Mutating a nanobody against a lysine-rich helix of an L7Ae family protein

One lysine, midway along the target's N-terminal helix, reached into the starting nanobody and lay among leucines and an aspartate. The target was a member of the ribosomal L7Ae/L30e/S12e/Gadd45 family from Nitrososphaerota. All structures and binding effects described here were computed rather than measured.

Target sequence: MSKLLAKTLKDAVREKRLVTGARQVMNTAGDSSLVVLSDPNNVALSHKTSESAEKAKVPVMRYGGTSVALGKLCGLQFRVSALAIMGVDDSMVQSIIKENE

Starting nanobody, numbered sequentially along the chain: QVQLQESGGGLVQAGGSLRLSCAASGSPVSKLLIDWDRQAPGKQRELVATITDVGNTFYADSVKGRFTISRDNAKNTVYLQMNSLKPEDTAVYYCNALDFDPSGQLVDYWGQGTQVTVSS

Predicted structure:
């Protein structure tokens, strides 16, 4: 797991630049820098969220851990299946995706 | 435990240069993601520059082209070269390191800070 993703999430939480939940992610896709999905078993939710981000031309990546682990990374007491990060420049977004491969 | 020690701060005239050092102990600096953050009086702490464990670098817009973050693995030290300094760069500069502990939890470590004062 990339330390850059973890840092970016930590900073986004502190600076209130993080949106969690499929509905909120879809509603804010056009203002987002990166969308992260963690739950491969919820295909319908994942598909709708991905479509919204792709329509807004926002990169989508899959977190390799569980929705519980992604929630913990955000400092949350509940699982996170989808999130959007705002205010991240394009070069950092591309590095996050590449380092998470 | 990782410990970080900043140095190199001081008083400098506008247009001048300083180099800050962040010496790490307890872990190879090449294992860590290192930030420089700064905090001016009465303001929120802001990110200045990042160097990742694989060596990628990132900068706040306000310092791009003027500041350079670098790493010397042999000295276990990260540097911030600050050129063309402006009075608005006046702040306490903090080194921050991020790693995962053996359980996979994100842990951060902070230095004590070093004062940079840029006079007009």

That lysine, K7, shared its helix with target K3, L4, A6, K10 and D11. The binder's CDR1 and CDR3 covered this helix, while CDR2 extended to M92, S95 and E99 near the target's C terminus. Each mutant was built on the current lead and compared with it.

With D35K, T50V and D53T, the binder was predicted to hold the target less firmly. No reliable pose emerged. Binder D35 and D53 had formed salt bridges with target K7 and K3, whereas T50 only grazed K7. Losing both acids and placing a lysine beside K7 plausibly spoiled the charge match.

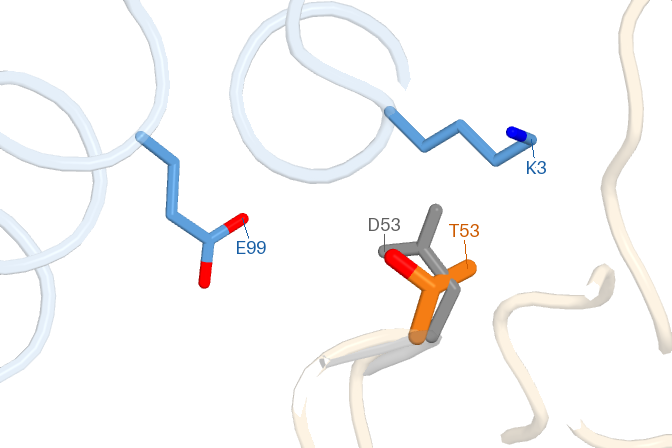
D53T laid onto the earlier pose near target K3 and E99, with the old side chain gray, the new one orange and target residues blue. The close-ups each come from a single predicted structure, whose polar contacts are dashed; a bond that most other predictions lack is treated as absent in the text.

When introduced together, K31Y, D53Q and D108Y greatly impaired predicted binding. Binder K31 had bonded to target K3 through its backbone, which tyrosine could also do. The likelier cost was the loss of the D53 and D108 salt bridges to K3 and K10, although the pose was too uncertain to tell.

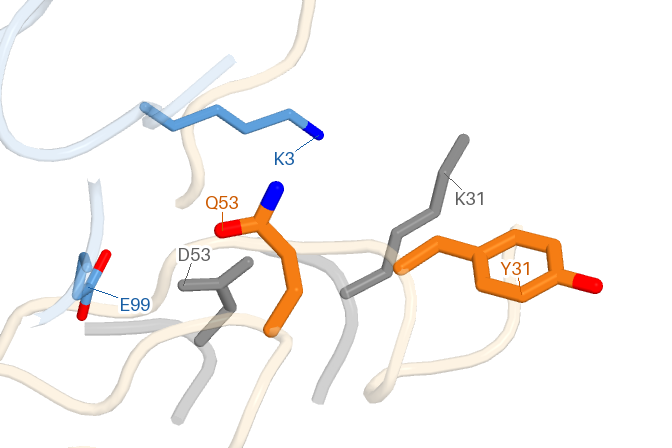
D53Q and K31Y near target K3 and E99.

Given L33S, D53K and F58Y, the model expected much diminished binding. It could not place the binder with confidence. L33 had rested against target K3, L4 and K7, and F58 against L4, M92 and S95. Serine offered less nonpolar surface, and a lysine at 53 may have repelled K3.

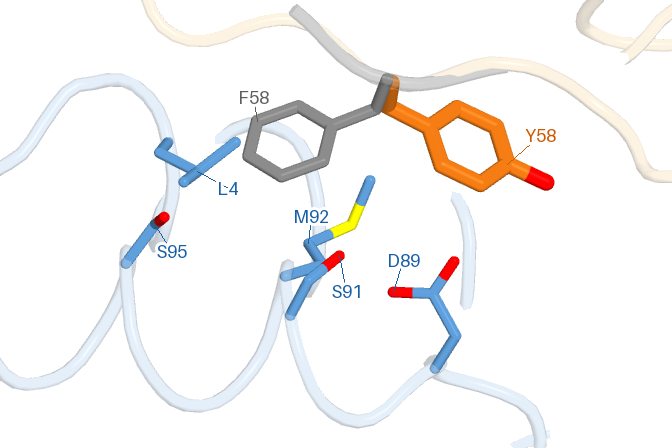
F58Y laid onto the earlier pose near target L4, M92 and S95.

With L33I and L106M, the modelled hold was far weaker. Binder L33 had lain across the helix, and L106 against target A6 and K10. Both mutations preserved hydrophobic character, and without a dependable pose the result went unexplained.

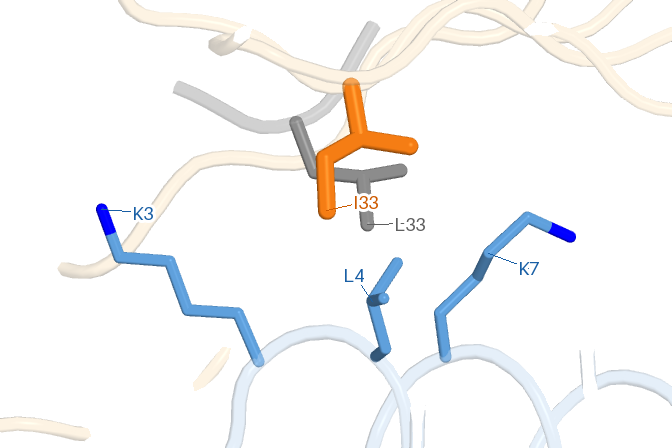
L33I near target K3, L4 and K7.

K31D and F58I together left predicted binding about the same. Binder D31 kept the backbone hydrogen bond to target K3, and I58 covered L4, M92 and S95 as phenylalanine had. Neither original side chain therefore seemed essential, but the starting design remained the lead.

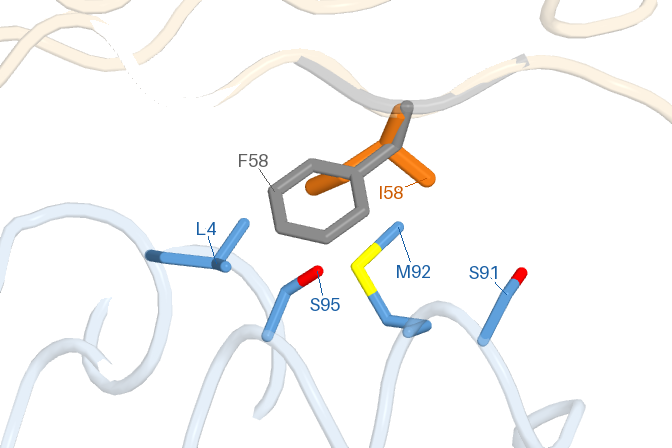
F58I near target L4, M92 and S95, with the old binder laid onto the new pose.

Given D35S, T52Q and L98Y, the model expected improved binding. In CDR3, Y98 kept the leucine's contact with target K7 and added a hydrogen bond to D11. S35 gave up the K7 salt bridge but removed an acid near D11, while Q52 exchanged packing on L4 for a hydrogen bond to E99. Any of these could have contributed, and all were carried forward.

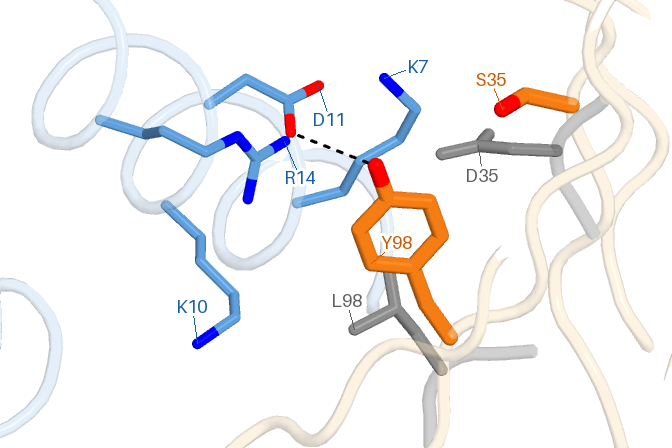
L98Y and D35S near target K7, K10, D11 and R14.

With L33F and F100W, the binder was predicted to grip far less firmly. No trustworthy pose was found. Binder L33 and F100 had both fitted against the start of the helix, the latter on target M1, K3 and A6, so larger rings may have crowded it.

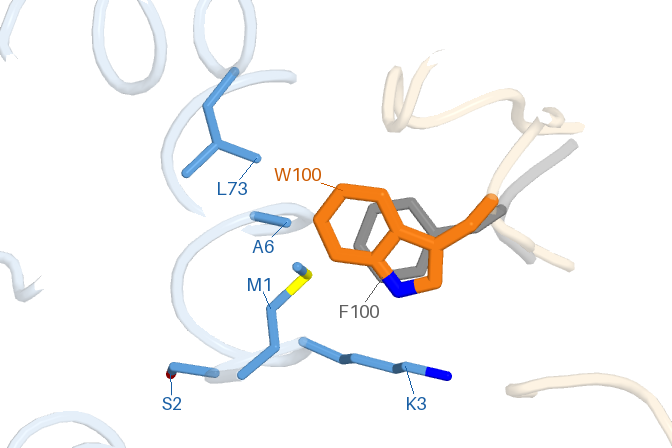
F100W near target M1, K3 and A6.

When introduced into the current lead, F58V and F100V impaired predicted binding. Binder V58 still touched target M92, trading S91 for S95, but V100 made no lasting contact. Valine was probably too short to replace the ring on M1, K3 and A6.

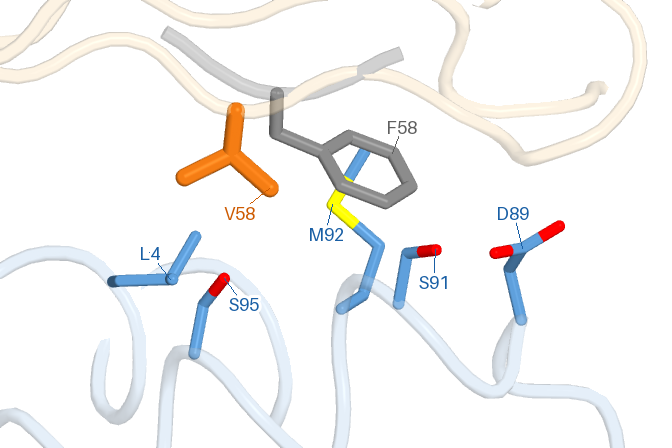
F58V near target S91, M92 and S95.

Given F58R, F100Y and L106P, expected binding was greatly diminished. The pose was again uncertain. Arginine brought a charge to a position that had packed on target S91 and M92, and tyrosine added a hydroxyl near M1. Proline may also have distorted CDR3, where L106 had covered A6, K7 and K10 and bonded to K10 through its backbone.

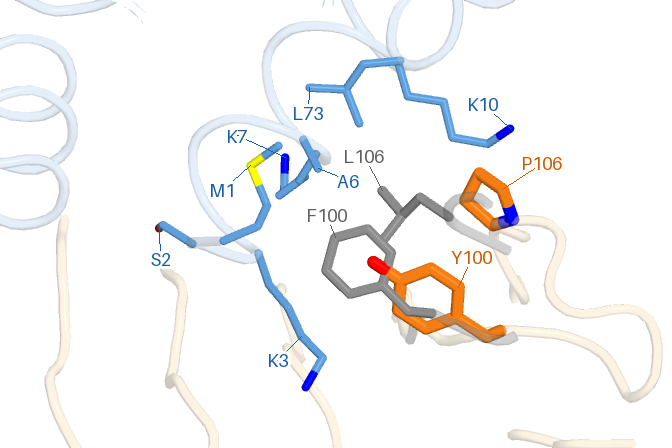
F100Y and L106P laid onto the earlier pose near target M1, K3, A6 and K10.

With Q105T and L106M, the binder held the target more firmly in the model. Binder position 105 only brushed target K72 before and after. M106 kept A6 and K10 and reached K3, though the K7 contact and backbone bond were no longer seen. Its flexible chain may have suited the lysine stems here, suggesting that it had not alone caused the earlier setback with L33I. This mutant became the lead.

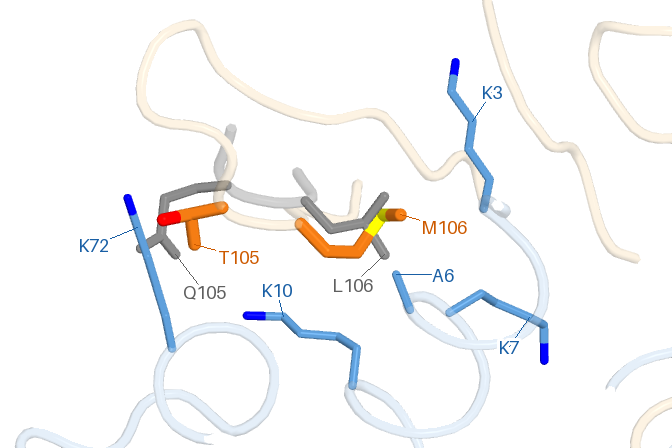
L106M and Q105T near target K3, A6, K10 and K72.

Introducing F100Q and S103A severely impaired predicted binding. Binder Q100 scarcely reached target M1 and left K3 and A6, while A103 lost a backbone hydrogen bond to K72. As with V100, new contacts to K7 from binder S35 and D37 apparently could not compensate for the missing ring.

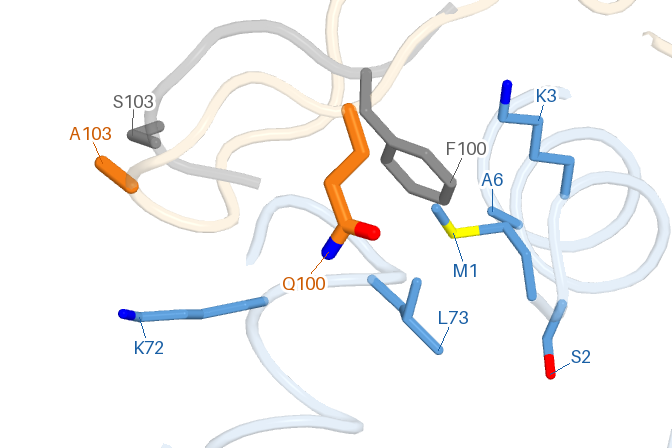
F100Q and S103A near target M1, K3, A6 and K72.

Given L33F and G104D, the model expected much diminished binding. It produced no credible pose. Binder G104 had only skimmed target L73, and aspartate brought a charge toward that nonpolar residue. This second setback involving F33 was also consistent with limited room against K3, L4 and K7.

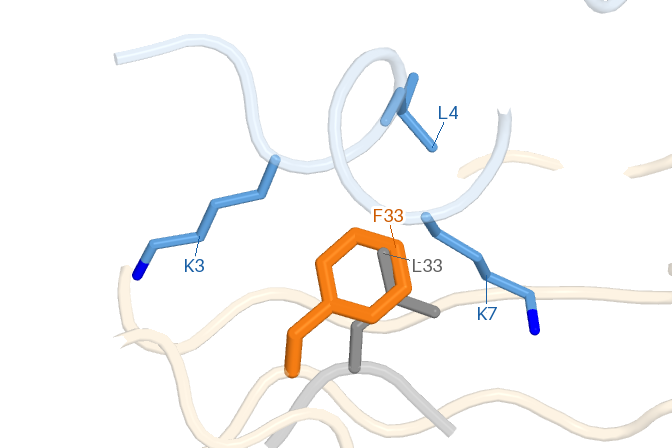
L33F near target K3, L4 and K7.

With V54R and F58V, the binder was predicted to hold the target more firmly. Binder position 54 made no persistent contact in either form. V58 kept target S91 and M92 but released D89, while framework L47 reached M92 and D61 gained a backbone bond to D89. The smaller side chain may have let the framework settle closer. Both mutations were retained.

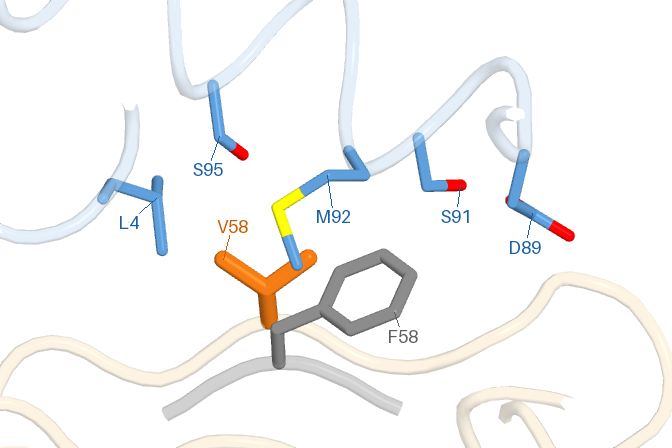
F58V near target D89, S91 and M92.

When introduced into this lead, L33I and V58F sharply impaired predicted binding. They added a branch near the backbone against target K3, L4 and K7 and restored bulk against S91 and M92. With no reliable pose, their effects could not be separated.

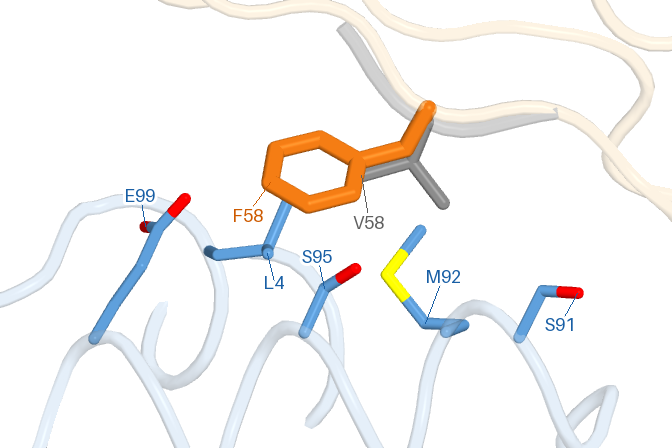
V58F laid onto the earlier pose near target S91 and M92.

Given V58F and T105Q, expected binding was diminished. Binder F58 touched target S91 and M92 just as valine had, and Q105 gained packing and a hydrogen bond to the backbone of K72. The contacts did not account for the decline, and the current lead was kept.

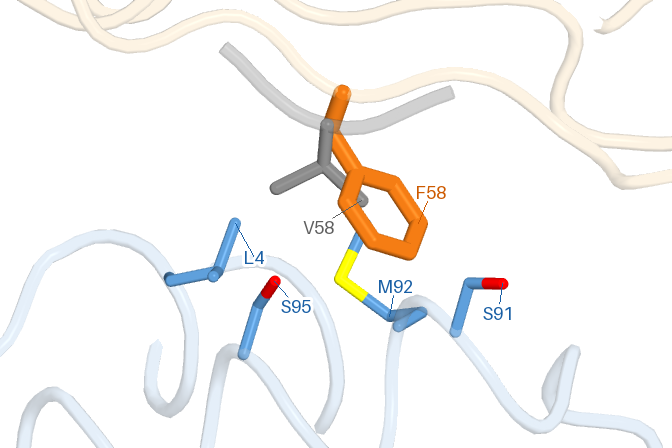
V58F near target S91 and M92.

With L33I, S35D and V58F, the predicted hold was far weaker. Binder S35 had hardly met target K7, and aspartate might have restored a salt bridge there. The complex nevertheless stayed as poorly defined as with L33I and V58F alone.

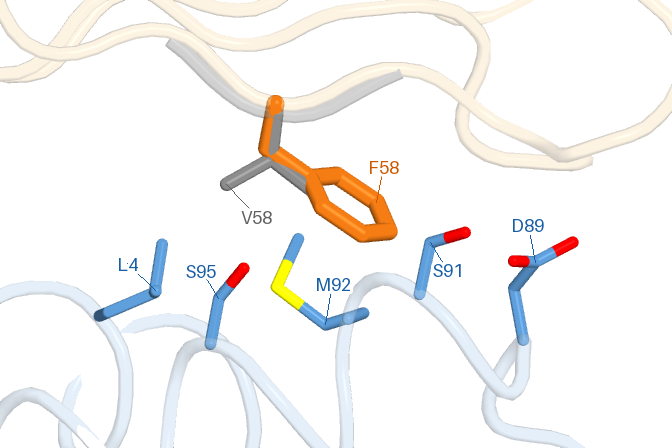
V58F laid onto the earlier pose near target D89, S91 and M92.

Introduced together, L33I, S35D and Q52T improved predicted binding. Binder I33 covered target K3, L4 and K7 as leucine had, and D35 regained its salt bridge to K7 despite the nearby D11. T52 kept glutamine's L4 contact and E99 hydrogen bond and also packed on E99, although binder D53 lost its bridge to K3. This mutant differed from the previous one only in having T52 and V58, so I33 seemed to depend on its CDR2 surroundings. It became the lead.

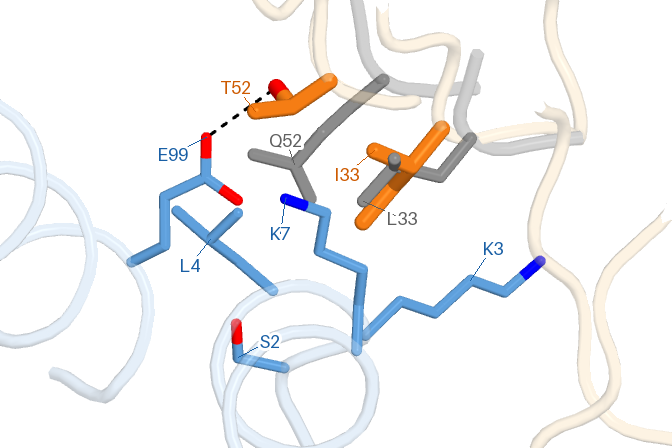
L33I and Q52T near target K3, L4, K7 and E99.

Given T50S, N56Y and F100Y, the model expected greatly diminished binding. Binder S50 withdrew from target M92, Y56 replaced a hydrogen bond to E99 with packing, and Y100 kept K3 and A6 but lost M1. These losses may have been cumulative.

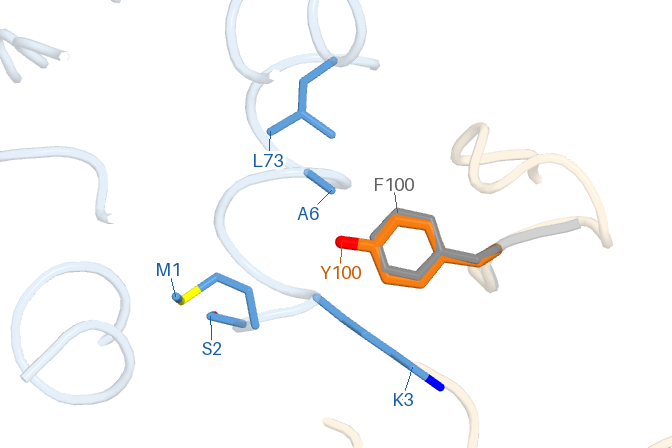
F100Y near target M1, K3 and A6.

With K31E, I33L and Y98L, the binder was predicted to hold far less firmly. Binder E31 and L33 preserved the backbone bond and packing of their predecessors. L98, however, touched only target K3 and K7, giving up tyrosine's packing on K10 and D11 and its hydrogen bonds to D11 and R14. That loss was the likeliest cause.

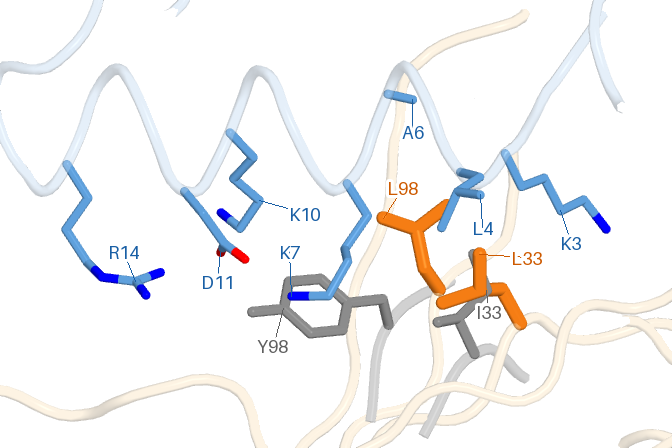
Y98L and I33L near target K3, K7, D11 and R14.

The best design overall was therefore the lead produced by L33I, S35D and Q52T. It differed from the start by L33I, V54R, F58V, L98Y, Q105T and L106M, and had a confidently modelled interface and far better predicted binding.

Final nanobody: QVQLQESGGGLVQAGGSLRLSCAASGSPVSKLIIDWDRQAPGKQRELVATITDRGNTVYADSVKGRFTISRDNAKNTVYLQMNSLKPEDTAVYYCNAYDFDPSGTMVDYWGQGTQVTVSS

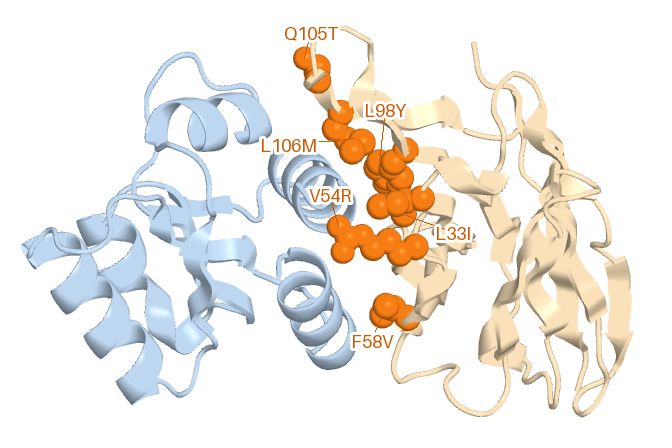
The final complex, with the target pale blue, the binder pale orange and side chains that differ from the start as orange spheres.

The predictions favored a binder that covered the target's lysine stems with nonpolar side chains and met nearby charges with polar ones. The interface rested on binder F100 against target M1, K3 and A6, on Y98 spanning K7 to R14, and on an aliphatic residue at 33 against K3, L4 and K7. A flexible methionine suited position 106, and aspartates at 35, 99 and 108 paired with K7, K3 and R14. In CDR2, the favored arrangement placed compact T50 and V58 on target M92, with T52, R54 and N56 hydrogen-bonding to E99.

The changes to avoid were replacing F100 or D53, putting serine or phenylalanine at 33, and returning Y98 to leucine, although each was tested only alongside other mutations. I33 was favored only when T52, V58 and Y98 were also present.